Nanobody mutations against a cyanobacterial Knr4/Smi1-like protein

The surface that the binder covers combines a helix bearing aromatic and aliphatic side chains, strands rich in tyrosine, and loops dotted with serines and acidic residues. It belongs to a Knr4/Smi1-like domain-containing protein from Cyanobacteriota, and the sequence used may be just one domain of that protein. The binder is a 122-residue nanobody (VHH). All structures and outcomes described here are computed predictions, not measurements.

Target sequence: MEILNWENRIREWSQKRIKIFLEDYDEEDLSPEVRKSGYLGYPGAAEEQIVTTEARLNVTFTPSYREFLKASNGLRSISEYSLEFCGTEDIVWYAPDHQDWVDELMETWNKPVTDEEYFVYGDEQSNYTFRPEYLQTSLEISSEDMGYIFLLNPQIIVIDNEWEAWYCNFSSSFGIYRYRSFSEMMEEILNDPEFLG

Starting nanobody: QVQLQESGGGLVQAGGSLRLSCAVSGSKRPPNLMDWYRQAPGKQRELVASLNLLEFTDYADSVKGRFTITRDNAKNTVYLQMNSLKPEDTAVYYCHAEEWHRRRAGSYYDYWGQGTQVTVSS

Folding the sequences together gives this model.
Amino acid sequence: MEILNWENRIREWSQKRIKIFLEDYDEEDLSPEVRKSGYLGYPGAAEEQIVTTEARLNVTFTPSYREFLKASNGLRSISEYSLEFCGTEDIVWYAPDHQDWVDELMETWNKPVTDEEYFVYGDEQSNYTFRPEYLQTSLEISSEDMGYIFLLNPQIIVIDNEWEAWYCNFSSSFGIYRYRSFSEMMEEILNDPEFLG
Amino acid sequence: QVQLQESGGGLVQAGGSLRLSCAVSGSKRPPNLMDWYRQAPGKQRELVASLNLLEFTDYADSVKGRFTITRDNAKNTVYLQMNSLKPEDTAVYYCHAEEWHRRRAGSYYDYWGQGTQVTVSS
């Protein structure tokens, strides 16, 4: 029931998010397909699309992310200038298109972070406990909006063969918030229709 | 809740130096961005210096080379070292912090100190 659970969650979230959006904006401000359908998801990815993407990236997607893609091949932006989640054809490695930024972070943030400091998740997570070297091998799973971006970190597995997920703010008010899995991150997003703005 | 308390203001002659302090309390997390602003009589509040979590700094053109923003993580305190002071630096200096809303993209909590007066006489 993982695919059905994702789809129902996304549909309920979509309806709430669109309702809140329309309190301040007009229907013509919605992305055209969202305005027509009332749904921020996409049709699920076919198995062949996922396998082709895994081969292109030379990875095996983790269970929660793979089940998400089967339920919805990304998430639509609510409006022209909003963040969206990548479908299978748009998932890429982060570093090749951002190498100057990755190099700058690694040069500037050279403090070692111990495992005891790093592996603190949830409300007690510190802003100082990130490791910029992991950006070198992170997957870009969203568009980039005003410095915000979502990444997966294949180098860190803390639960159930799941990659660590990152919610990043690379603006001047820099911050990174880490989740133990894609599904843990999406629970916060889907439970809060205002999370993505 | 983040609380900011400035200190170190006062009267100084032109060419002199002052060091302002901003003590940060009420949170285990350092704010994502720490700034100094100033407001002279009859003028709008203006950004003077900023420092983010990566220790990237930025300065207003009018203070570059004379002012330095730093942080002491052990004391959870941000400083503004002001050298070669000029009468036009006379203002109330405010400490400001931004804390990112992790659950709402593009949203920040803003915190302000009460300000400390700096007066530079000629």

Numbering runs sequentially along each chain and follows no antibody scheme. At the start, CDR1 lies against the target's loops around Y128 and S173, CDR2 reaches the helix carrying W101 and L105, and CDR3 crosses the strands toward the acidic C-terminal stretch. Each variant mutates the nanobody and is compared with the running best, initially the starting design.

R29L, in CDR1, leaves predicted binding about the same. The arginine lies against the target's Q125 and hydrogen bonds to its backbone. Leucine cannot make that bond, and its placement is too uncertain to assign contacts. The arginine's bond appears dispensable, but the mutation is not kept.

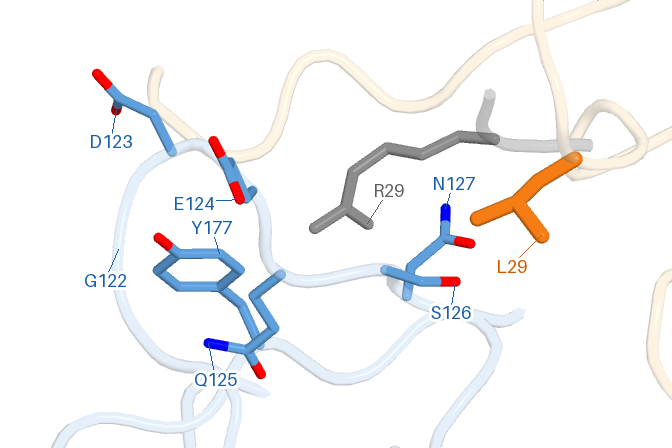
R29L near target residues G122 to N127 and Y177, with the old side chain in gray, the new one in orange and the target's residues in blue. These views use one predicted model apiece and draw its polar contacts as dashes; a bond that most other predictions lack is treated as absent in the text.

F56Y, in CDR2, gives neither a better nor a poorer predicted binder. Phenylalanine rests on W101, E104 and T108 of the target helix, whereas tyrosine instead hydrogen bonds to E104. The binder's W100 also picks up the target's C168 and Y177. The gains may simply offset the lost packing, and F56 stays.

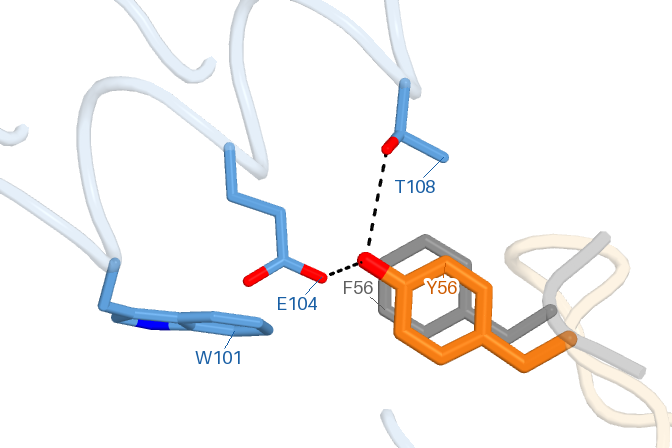
F56Y with target residues W101, E104 and T108.

With L33M, in CDR1, the predicted stability of the complex is essentially unchanged. Leucine only grazes the target's S172 and S173, while the more flexible methionine settles against S172, and the binder's W100 gains contact with the target's Y177. Extra nonpolar contact with a serine seems to be worth little, and the starting design remains the running best.

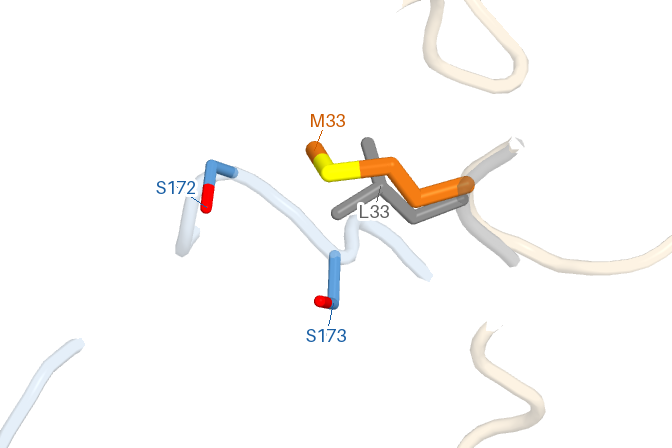
L33M beside target residues S172 and S173.

L54V, in CDR2, is predicted to stabilize the complex greatly. Both side chains sit in the hydrophobic pocket formed by the target's L105, W109, F130 and F174, and elsewhere the binder's R103 loses its salt bridge to the target's D123. These contacts do not explain the gain, though the shorter, β-branched valine may fit the pocket with less strain. This variant becomes the running best.

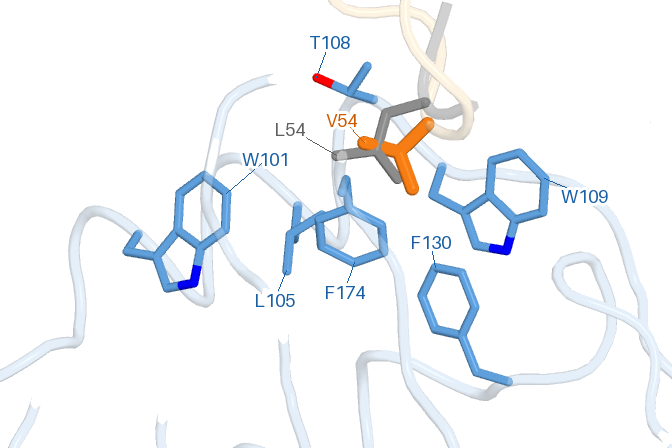
L54V among target residues W101, L105, T108, W109, F130 and F174.

N32L, in CDR1, makes a far poorer predicted binder. Asparagine lies against the target's S173 and hydrogen bonds to the backbone of F174. Leucine is similar in size but has no polar group, and it contacts the target's Y128 instead. Despite some new contacts elsewhere, the binder's N52 loses its bond to the target's S172 backbone, and V54 loses W109 and F130 in the pocket. N32 may therefore help seat CDR2 as well, and it is retained.

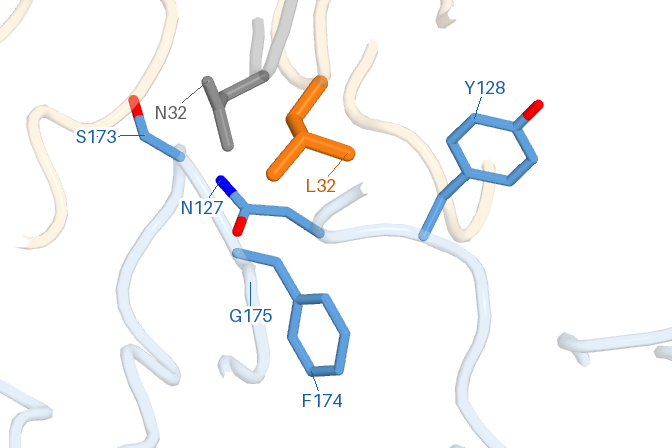
N32L with target residues N127, Y128, S173, F174 and G175.

L53A, in CDR2, is predicted to destabilize the complex. Leucine spans the target's N127, Y128 and F174, of which alanine reaches only Y128. The binder's P30, L33 and W100 find new contacts, while its R104 loses a salt bridge to the target's D192. A methyl group is probably too small to cover this partly aromatic patch, so the running best keeps L53.

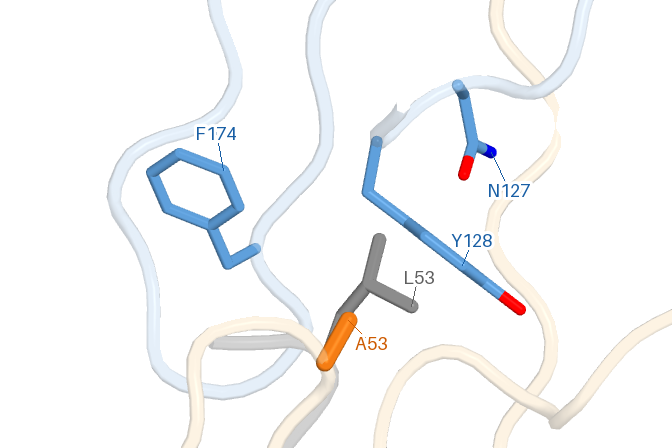
L53A against target residues N127, Y128 and F174.

Y108R, in CDR3, is a much poorer predicted binder. Tyrosine hydrogen bonds to the target's Y148 and N169 and leans on S173. Arginine preserves only the bond to Y148, and a new salt bridge from the binder's R102 to the target's E188 does not compensate. The rigid ring and its hydroxyl likely suit this uncharged polar site better than a flexible cation does. The mutation is dropped.

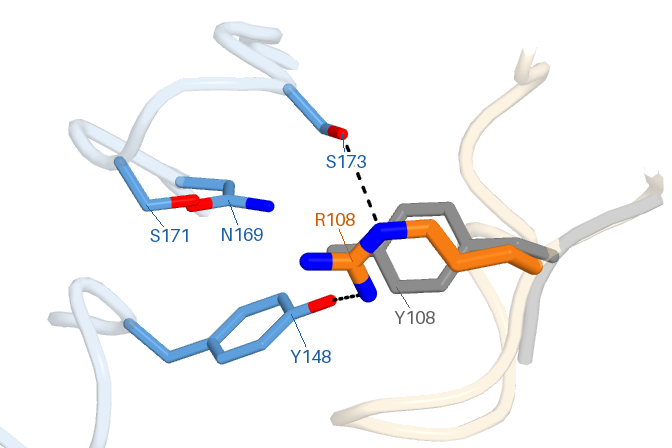
Y108R with target residues Y148, N169, S171 and S173.

R29F is predicted to stabilize the complex. In the running best, the arginine touches only the target's S126, whereas phenylalanine lies along E124, Q125 and S126. Salt bridges also form from the binder's K28, R102 and R103 to the target's E124, E188 and D123, respectively. Since leucine brought no gain in the starting design, the broad, flat ring may matter more than hydrophobicity alone. R29F joins L54V in the running best.

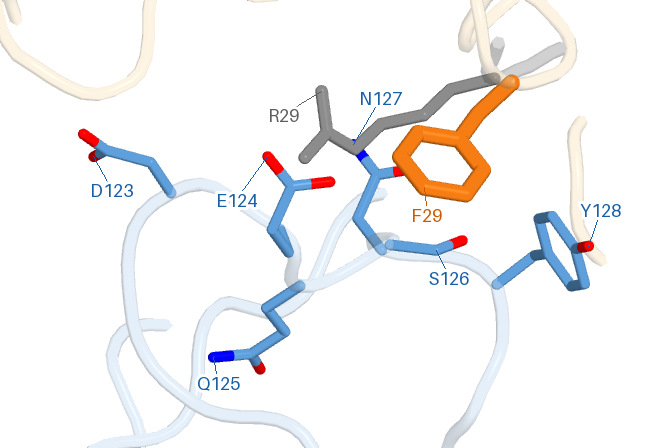
R29F along target residues D123 to Y128.

N32S is predicted to destabilize the complex severely. Serine keeps the asparagine's contact with the target's S173 and its bond to the F174 backbone, and even adds packing on F174. However, the binder's F29, L33 and V54 lose touch with the target's Q125, S173 and F130, respectively. The hydrogen bond alone is apparently not enough, and the reach and shape of the amide may be what keeps neighboring residues in position. N32 stays.

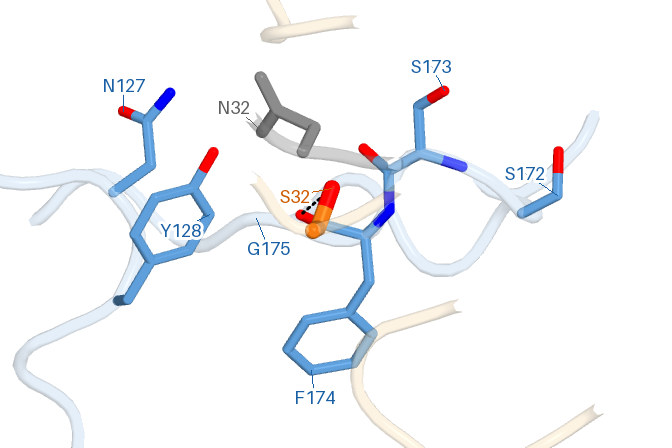
N32S with target residues N127, Y128 and S172 to G175.

The double mutation L33V/V54E yields a far poorer predicted binder. At position 33, valine touches the target's S173 just as leucine does. At position 54, glutamate keeps the target's L105 and F174 and adds W101, but gives up W109 and F130. The binder's L53 and F56 also lose the target's N127 and L105, respectively. A charge in the hydrophobic pocket is the likelier cause, although neither mutation is tested alone. Both are discarded.

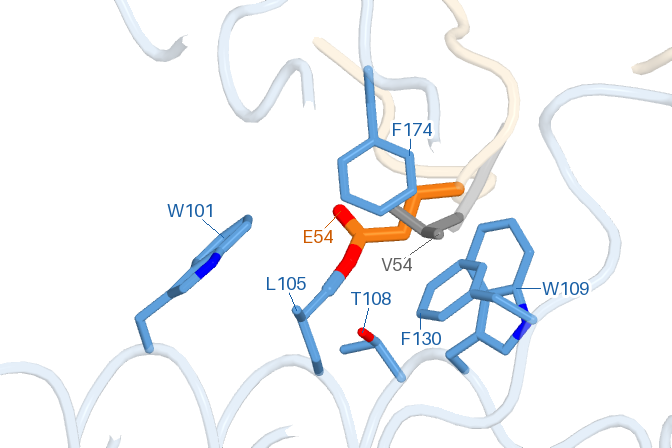
V54E among target residues W101, L105, T108, W109, F130 and F174.

For N32V, the prediction is a large destabilization of the complex. Valine's side chain cannot replace the asparagine's bond to the target's F174 backbone, and its position is not modelled reliably enough to describe contacts. Together with leucine and serine, it suggests that this site needs both the polarity and the geometry of asparagine. The running best is unchanged.

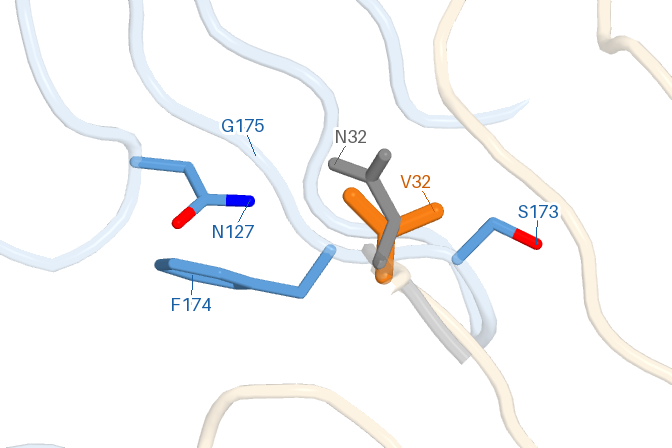
N32V near target residues N127, S173, F174 and G175.

L53K is a much poorer predicted binder. Like leucine, lysine packs against the target's N127, Y128 and F174, and it adds hydrogen bonds to N127, including its backbone. The contacts alone do not account for the loss. One possibility is that these bonds fail to repay the cost of taking a charged amine partly out of water beside aromatic rings. L53 is kept.

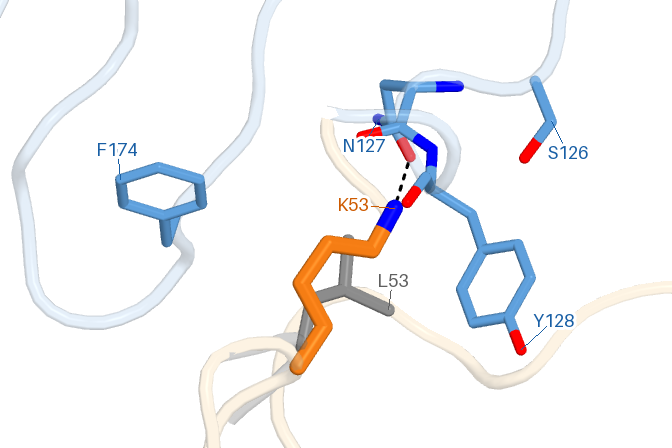
L53K with target residues S126, N127, Y128 and F174.

G106A, in CDR3, is predicted to destabilize the complex. The backbone hydrogen bond to the target's Y148 survives and the new methyl touches that tyrosine, but the binder's R103 comes away from the target's F195. Glycine may allow a close approach or a loop shape that even alanine disturbs, and it remains in place.

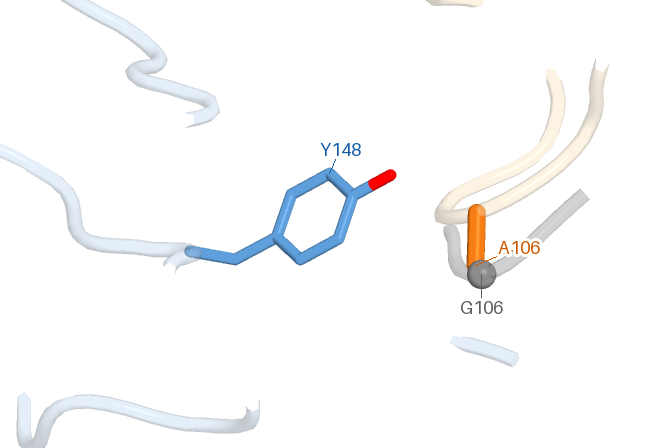
G106A beside target residue Y148.

A105E, also in CDR3, gives a poorer predicted binder. Alanine nestles against the target's Y148 and L196, and its backbone hydrogen bonds to that of F195. Glutamate loses all of this and only brushes the target's E194. The binder's W100 also loses its bond to the target's Y148, while R102 gains contact with the target's Y167. A longer, negative side chain probably fits badly in a snug site near acidic residues, and it is not carried forward.

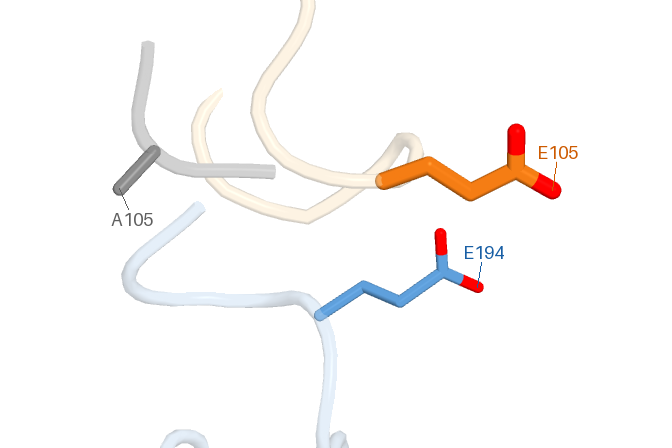
A105E near target residue E194, with the old binder laid onto the new pose.

L33R/E55G, spanning CDR1 and CDR2, is a better predicted binder. Where leucine only rests on the target's S173, arginine hydrogen bonds to S172 and S173 and packs against S172. Glycine gives up the glutamate's contact with the target's W109 and its salt bridge to K111, leaving only a faint touch on T108. Elsewhere, the binder's N52 gains the target's F174, and R103 gains packing and a backbone bond with the target's Y167. The binder's W100 loses its bond to Y148, and R102 loses the target's D123 and Y177. Arginine plausibly suits the serine loop, and glycine may relax CDR2, but their contributions cannot be separated. Both enter the running best.

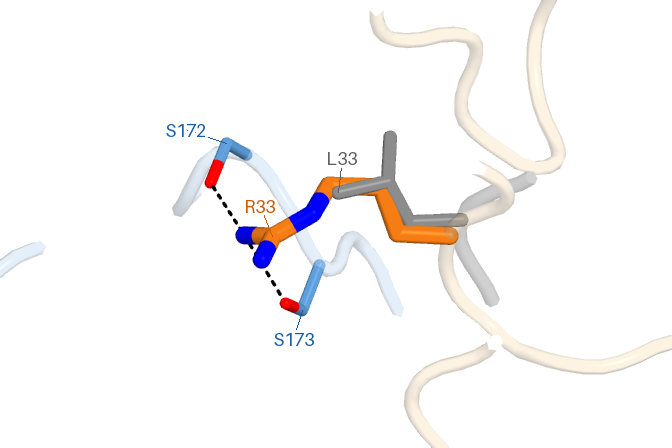
L33R with target residues S172 and S173.

Y108S is predicted to destabilize the complex. Tyrosine bonds to the target's Y148 and N169 and rests on S173, while serine makes no lasting contact with the target. The binder's R103 also loses the target's Y167 and Y177, although W100 and R102 gain contacts. Serine's hydroxyl presumably falls short without the ring to carry it across the gap. Y108 is retained.

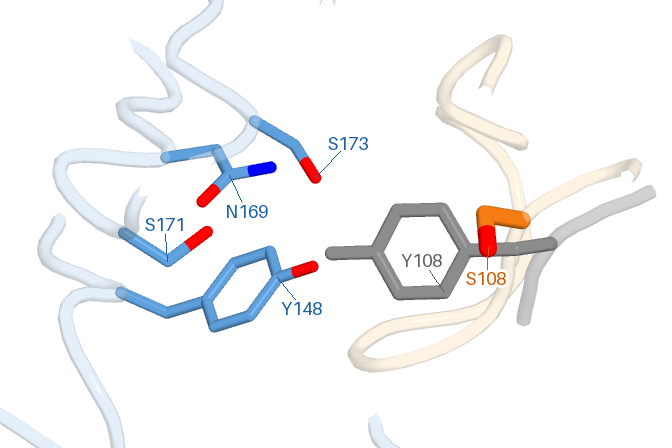
Y108S with target residues Y148, N169, S171 and S173.

The best design overall is R29F/L33R/L54V/E55G. It is a far better predicted binder than the starting nanobody, and its interface is modelled with confidence.

Final nanobody: QVQLQESGGGLVQAGGSLRLSCAVSGSKFPPNRMDWYRQAPGKQRELVASLNLVGFTDYADSVKGRFTITRDNAKNTVYLQMNSLKPEDTAVYYCHAEEWHRRRAGSYYDYWGQGTQVTVSS

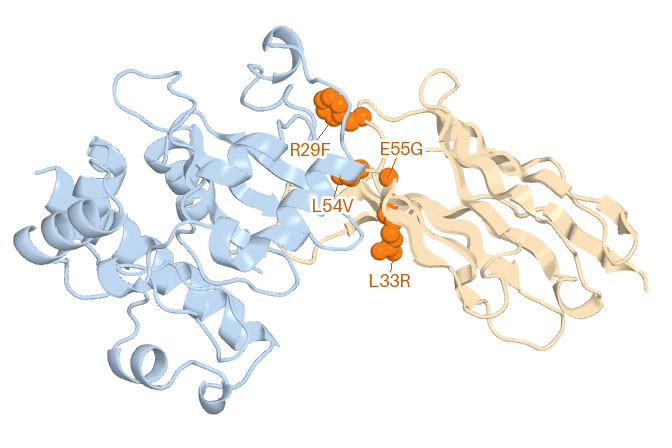
The whole final complex, with the target in pale blue, the binder in pale orange and the side chains that differ from the start as orange spheres.

Against this target, the predictions favor compact nonpolar side chains in CDR2: valine at 54 for the pocket lined by the target's L105, W109, F130 and F174, and leucine at 53 beside it. An aromatic residue at 56 covers the helix, with phenylalanine and tyrosine about equal. In CDR1, they favor phenylalanine at 29 along the target's Q125 and S126, and above all asparagine at 32 against S173 and F174. Arginine at 33 bonds to the serine loop, though it is supported only in combination with glycine at 55.

In CDR3, the favored residues are alanine at 105, glycine at 106 and tyrosine at 108, all gathered around the target's Y148. The final model also places the binder's W100 on the strands, and its K28, R103 and R104 against the target's acidic E124, E188, D192 and E194, although these binder positions are untested. The predictions argue against replacing N32 or Y108, shrinking L53, enlarging residues 105 or 106, and putting a charge at 53 or, probably, 54. Added contacts alone are no guarantee of better predicted binding, and fit to the local shape and polarity appears to matter more.